Mutating a minibinder against ribosomal protein bS16

The target is the bacterial small ribosomal subunit protein bS16.

Target sequence: MSVRIRLSRLGRKKSPVYRIVVADSRCPRDGRFLDIVGAYSPRDNDQVTFKTEKLESWLQKGAMPTDTVARLIRKAKP

Starting binder sequence: ETVREALERNGFRVLRLEEGEYNILAEVEYKGRIYRARLIPLYSDKLVGRAVPEEEAGLNPSERKDPLRVRIPIAQ

The two are predicted to dock like this:
């Protein structure tokens, strides 16, 4: 079983907003997820926020962020 | 402070270190045991991840007995 941290799209096609979610890699991309750890709004100054304690806990359990999420994690500020 | 310096200050002796674009792969000695670790830079002020004893790296996750949870501040 592999746990991923990935974007989950919200909003309309022309105004994408994302939740940052933890999901089992075997689950469909639009299926269930285990937790929500943040939000990403590319159209709003590339704004990203994380629930820091949840994010740290999942990373310490070995959750693997996608490349896009890892970029956001590195650039974000608490 | 560099990744190597942060790890060493926290009791890890760094044997191998690969700093990738999105993560850090390390082989470290900690309290007499060798671990393989994947660490994620969080907010550029800490490293967070999991270290697995080298002898357990080939096991399924359910078979591993002694992983370490890693959270190491990086001095600014």
């Amino acid at each position: 079983m592999s746990v991923r941290i990935r974007l989950s799209r919200l909003g309309r096609k022309k105004s994408p907003v994302y939740r940052i979610v933890v999901a089992d890699s075997r689950c469909p991309r639009d299926g269930r997820f285990l937790d929500i750890v943040g939000a990403y709004s590319p159209r709003d100054n590339d704004q990203v926020t994380f629930k820091t304690e949840k994010l740290e806990s999942w990373l310490q359990k070995g959750a693997m962020p996608t490349d896009t999420v890892a970029r956001l994690i590195r650039k974000a500020k608490p | 402070e560099t990744v190597r310096e942060a790890l060493e200050r926290n009791g890890f002796r760094v044997l191998r270190l690969e700093e990738g674009e999105y993560n850090i792969l390390a082989e470290v000695e900690y309290k007499g045991r060798i671990y393989r670790a994947r660490l994620i830079p969080l907010y550029s002020d800490k490293l967070v991840g999991r270290a697995v004893p080298e002898e357990e790296a080939g096991l399924n996750p359910s078979e591993r007995k002694d992983p370490l949870r890693v959270r190491i501040p990086i001095a600014q």

All structures and outcomes described here are computed predictions that have not been checked by measurement.

Problem 1. Report the expected effect of the binder mutation Arg50Tyr relative to the starting design.

Solution. Binding is likely impaired. Arg50, on the binder's fourth strand, hydrogen-bonds to the backbone of target Lys61. Tyrosine lies against target Gln60, Lys61 and Gly62 but loses that bond, and the binder's hydrogen bonds to target Ile73 and Arg74 also disappear. The ring's packing seems a poor trade for them.

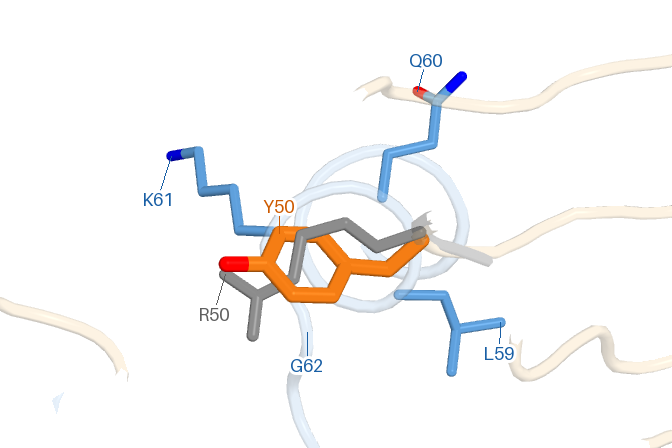
Arg50Tyr, with the old side chain gray, the new one orange, and target Leu59, Gln60, Lys61 and Gly62 blue. Only one of the repeated predictions is pictured each time, with dashes for its possible hydrogen bonds; the description keeps to bonds found in a majority of the models.

Problem 2. Explain briefly how Val48Lys changes predicted binding.

Solution. It erodes predicted binding severely. Val48, also on the fourth strand, nestles against target Glu56, Leu59 and Gln60. The lysine variant cannot be placed reliably, perhaps because a long, charged side chain fits badly beside that leucine, despite the nearby glutamate.

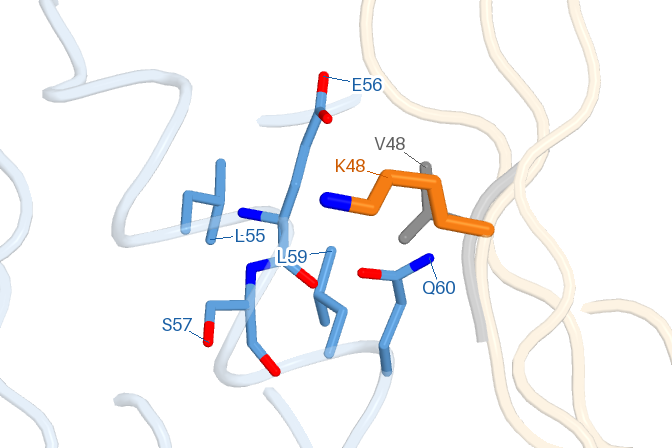
Val48Lys laid onto the earlier design's pose, near target Glu56, Leu59 and Gln60.

Problem 3. Is Gly49Thr a help, a hindrance or neither?

Solution. A major hindrance, in the prediction. The binder's Gly49 only grazes target Leu59 and Gln60, yet threonine leaves no dependable bound arrangement. This strand position may have no room for a side chain.

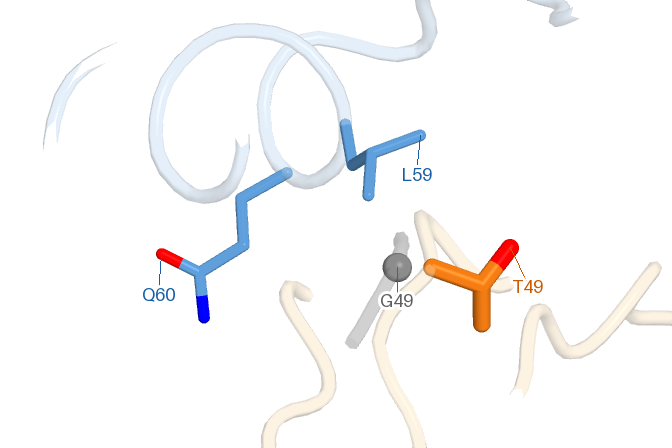
Gly49Thr beside target Leu59 and Gln60.

Problem 4. Up, down or flat: expected binding after Asp45His?

Solution. Down, as modelled. Asp45, on the binder's fourth strand, has no lasting contact with the target. Histidine reaches target Pro78, while binder Tyr43 loses touch with target Lys77, so the new contact may unsettle the neighboring loop.

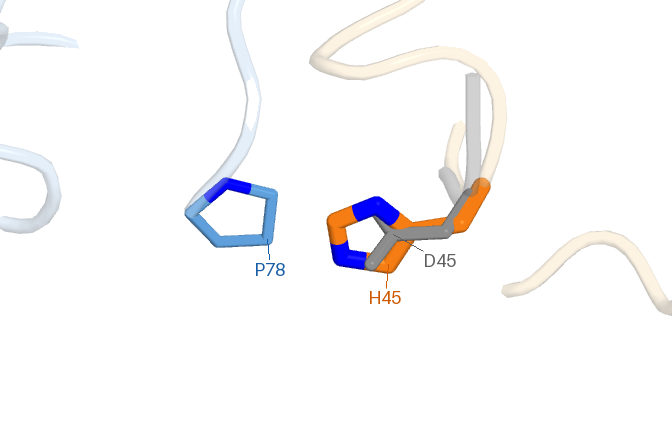
Asp45His beside target Pro78.

Problem 5. Tag the Arg69Met variant as better, worse or a tie.

Solution. Predicted worse. Arg69, on the binder's fifth strand, rests against target Gln60 and the like-charged Lys61. Methionine removes that charge pairing but keeps only the Gln60 contact, and binder Arg50 parts from target Gly62. The lost packing may outweigh any relief from repulsion.

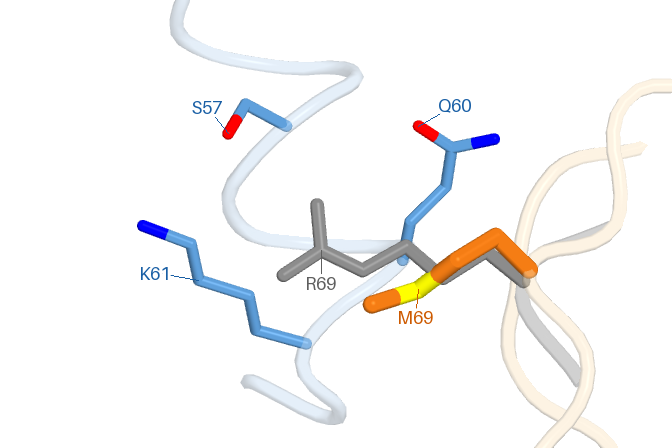
Arg69Met with target Ser57, Gln60 and Lys61.

Problem 6. What binding outcome is expected from Tyr43Ile?

Solution. Likely greatly impaired. From a binder loop, Tyr43 contacts target Phe50, Thr52, Ala76, Lys77 and Pro78. It also hydrogen-bonds to Thr52 and, backbone to backbone, to target Ile73. With isoleucine the binder's placement becomes uncertain, plausibly because both the broad ring and its hydroxyl are gone.

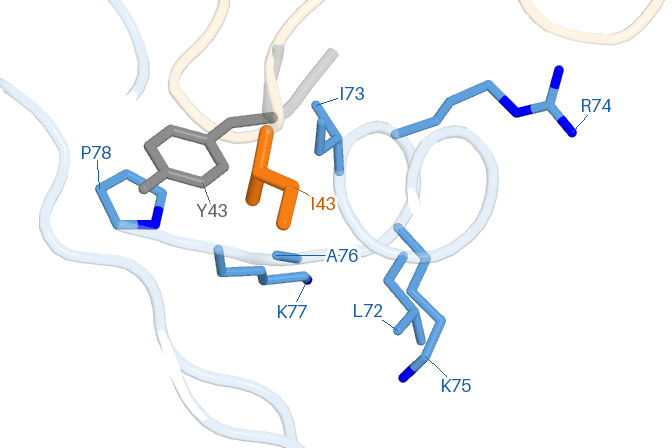
Tyr43Ile laid onto the earlier design's pose, near target Ile73, Ala76, Lys77 and Pro78.

Problem 7. What does Leu42Tyr do to binding?

Solution. It sharply erodes modelled binding. Leu42, on the binder's third strand, meets target Leu55, Glu56 and Ile73. Tyrosine also reaches target Leu59 and Thr52, bonding to the latter's backbone. However, binder Tyr43 stops packing against Thr52, and binder Arg71 against Glu56, suggesting that the ring crowds out useful contacts.

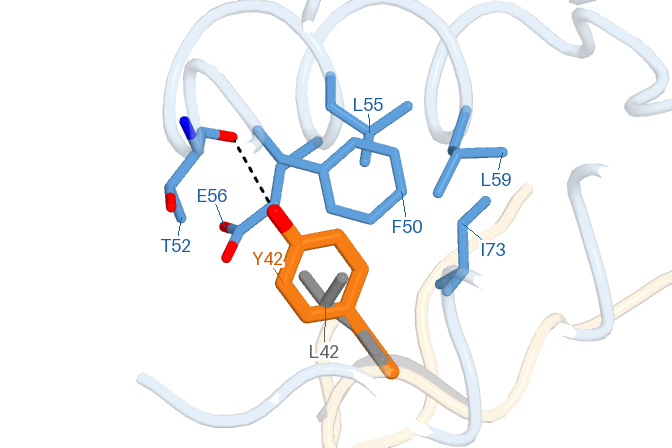
Leu42Tyr among target Thr52, Leu55, Glu56, Leu59 and Ile73.

Problem 8. What is your verdict on Ser44Pro: help, hindrance or neither?

Solution. A large predicted hindrance. Ser44, in the binder loop, hydrogen-bonds to the backbone of target Arg74. Proline cannot donate a hydrogen bond and restricts the loop's shape, either of which could explain why no convincing complex emerges.

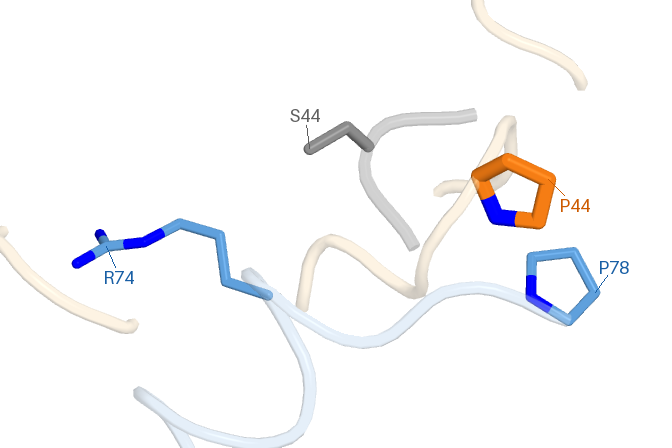
Ser44Pro laid onto the earlier design's pose, near target Arg74 and Pro78.

Problem 9. Does binding go up, go down or stay flat after Gly49Ser?

Solution. Computed binding goes far down. Serine, like glycine, only brushes target Leu59 and Gln60. Elsewhere, binder Tyr22 leaves target Asp67, binder Arg69 leaves target Lys61, and binder Arg38 loses its hydrogen bond to target Gly62. Even a small side chain here appears to shift how the binder sits.

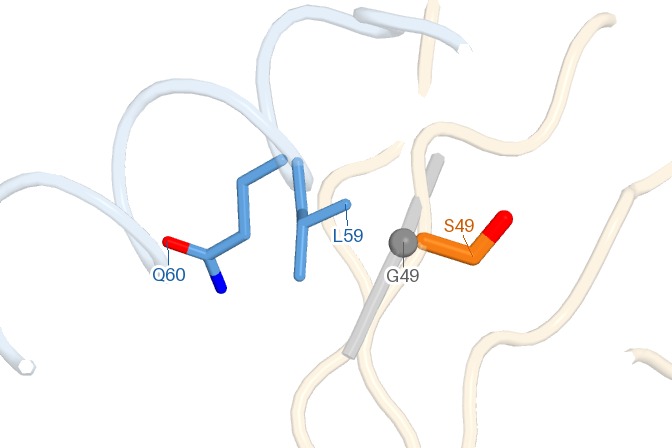
Gly49Ser beside target Leu59 and Gln60.

Problem 10. Label Ile40Phe better, worse or a tie.

Solution. Predicted better. On the binder's third strand, both side chains lie against target Leu59 and Pro65, and the larger ring probably covers this hydrophobic patch more fully. Binder Arg50 gains contact with target Gln60. In exchange, binder Arg38 loses its bond to target Gly62, and target Ile73 loses its packing with binder Leu42 and its backbone bond with binder Tyr43. This is the first mutation carried forward.

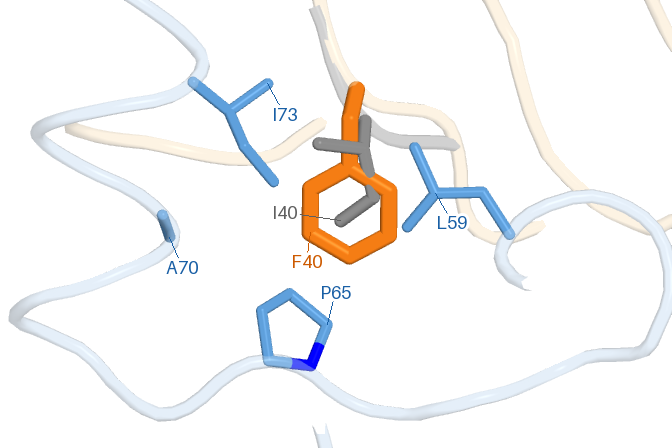
Ile40Phe with target Leu59, Pro65, Ala70 and Ile73.

Problem 11. Report the expected outcome of Gly49Trp relative to the best design so far.

Solution. Likely much impaired. Where glycine skims target Leu59 and Gln60, tryptophan leaves the binder with no trustworthy placement. Together with threonine and serine, it suggests that this position needs glycine's small size or backbone freedom.

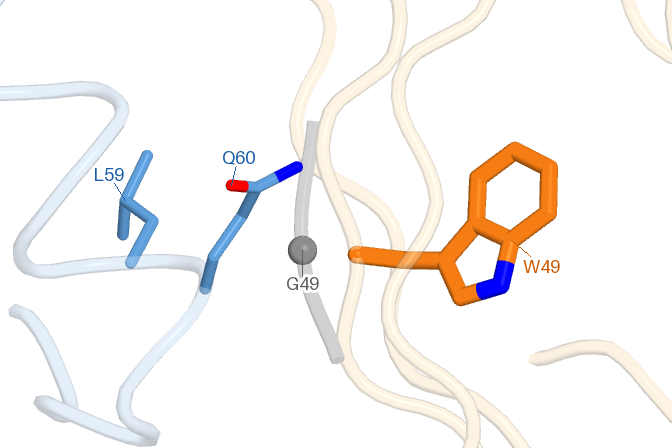
Gly49Trp beside target Leu59 and Gln60.

Problem 12. Explain briefly how Tyr43Trp changes binding.

Solution. It greatly erodes predicted binding. Tryptophan lies against target Phe50, Thr52 and Leu55 and bonds to the backbone of target Ile73. It gives up tyrosine's hydrogen bond to Thr52 and its contacts with target Ala76, Lys77 and Pro78, while binder Leu42 loses target Leu55. An aromatic ring alone seems insufficient, with tyrosine's shape and hydroxyl suiting this site better.

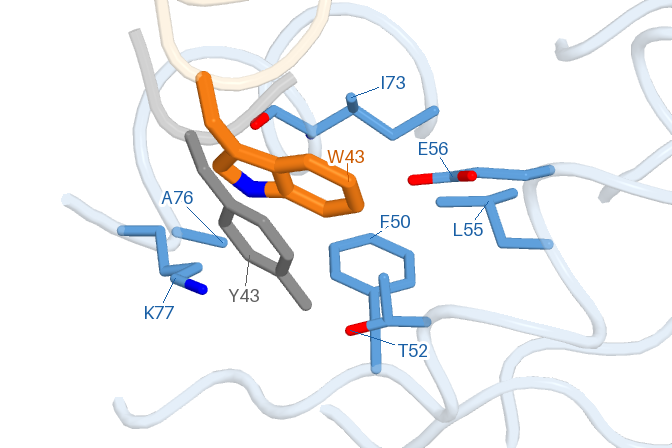
Tyr43Trp among target Phe50, Thr52, Leu55, Ile73, Ala76 and Lys77.

Problem 13. Would you call Arg69Pro a help, a hindrance or neither?

Solution. A predicted help. Proline keeps the contact with target Gln60 and drops target Lys61, while binder Arg71 gains packing against target Glu56. Methionine also touches only Gln60 yet fares worse than arginine, so the benefit may come from proline's stiffening of the backbone, although Phe40 is absent in that earlier step. Pro69 joins Phe40 in the best design so far.

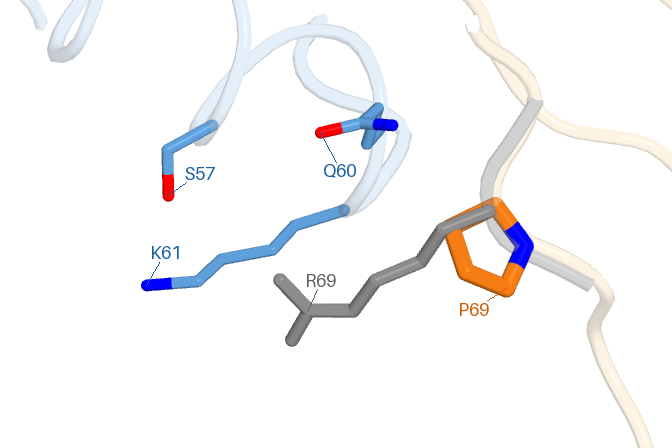
Arg69Pro with target Ser57, Gln60 and Lys61.

Problem 14. Up, down or flat: binding after Leu42Lys?

Solution. Steeply down, in the prediction. Leucine now touches target Leu55 and Glu56, and the lysine variant finds no reliable position. Partly burying a charge probably costs more than pairing with that glutamate could return.

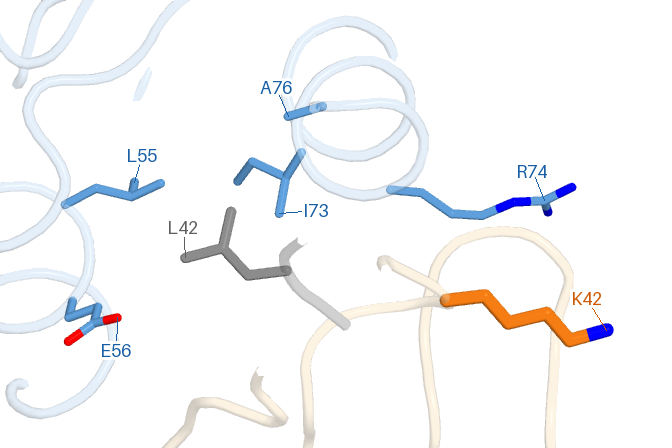
Leu42Lys laid onto the earlier design's pose, near target Leu55, Glu56 and Ile73.

Problem 15. Tag Pro69Asp as better, worse or a tie.

Solution. Predicted far worse. Aspartate still touches target Gln60, while binder Arg50 gains a bond to that residue's backbone and loses target Gly62. These small shifts do not explain so large a drop, though losing proline's rigidity may contribute.

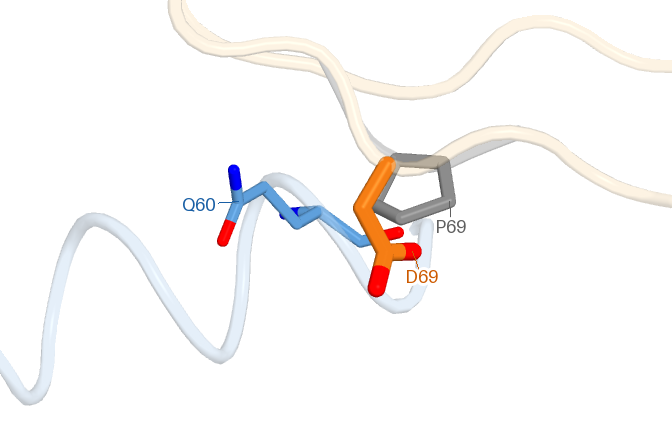
Pro69Asp beside target Gln60.

Problem 16. What is the expected outcome of Leu42Ala relative to the best design so far?

Solution. Likely comparable. Alanine gives up target Leu55 and Glu56 and scarcely reaches target Ile73 and Arg74. Binder Tyr43 loses its bond to target Thr52 and its contact with target Lys77, but regains its backbone bond with Ile73. Binder Tyr22 and Pro41 pick up target Asp67 and Arg74, respectively. Gains and losses seem to cancel, and leucine is kept.

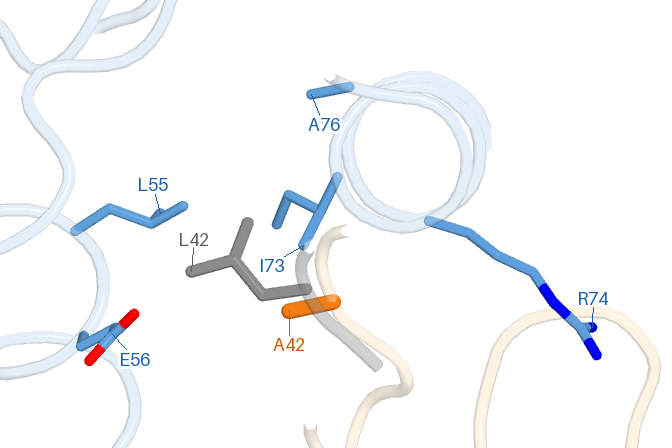
Leu42Ala with target Leu55, Glu56, Ile73 and Arg74.

The best design overall, predicted to bind better than the start, carries Ile40Phe/Arg69Pro: ETVREALERNGFRVLRLEEGEYNILAEVEYKGRIYRARLFPLYSDKLVGRAVPEEEAGLNPSERKDPLPVRIPIAQ

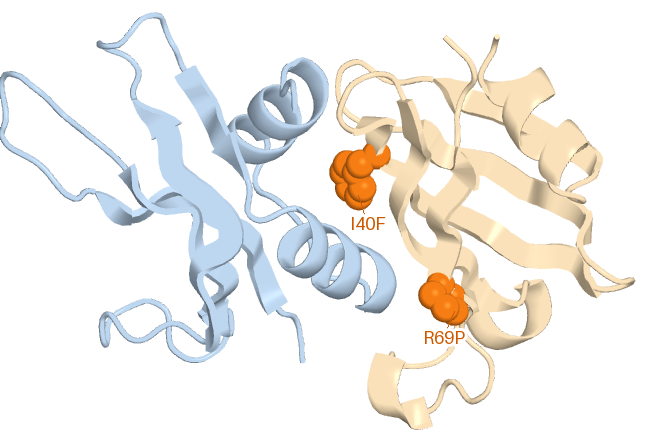
The final complex, with the target pale blue, the binder pale orange and the Ile40Phe/Arg69Pro side chains as orange spheres.

Against this target, the predictions favor a hydrophobic center, with binder Phe40 over target Leu59, Pro65 and Ala70, and a compact Val48 against target Glu56, Leu59 and Gln60. They favor tyrosine at binder position 43, reaching target Thr52 and the stretch from Ala76 to Pro78, and proline at 69 beside target Gln60. Around these, binder Arg50 bonds to the backbone of target Lys61. Binder Lys46 and Arg71 form salt bridges with target Glu56, and binder Glu21 and Tyr22 meet the helix carrying target Ala70, Arg71 and Arg74, though no step tests these four binder residues.

The predictions also favor keeping binder Gly49, Ser44 and Asp45, and accept leucine or alanine at 42. They disfavor lysine at 42 or 48, a bulky ring at 42, and methionine or aspartate at 69. A side chain that touches more of the target can still lower predicted binding when its neighbors lose their own contacts.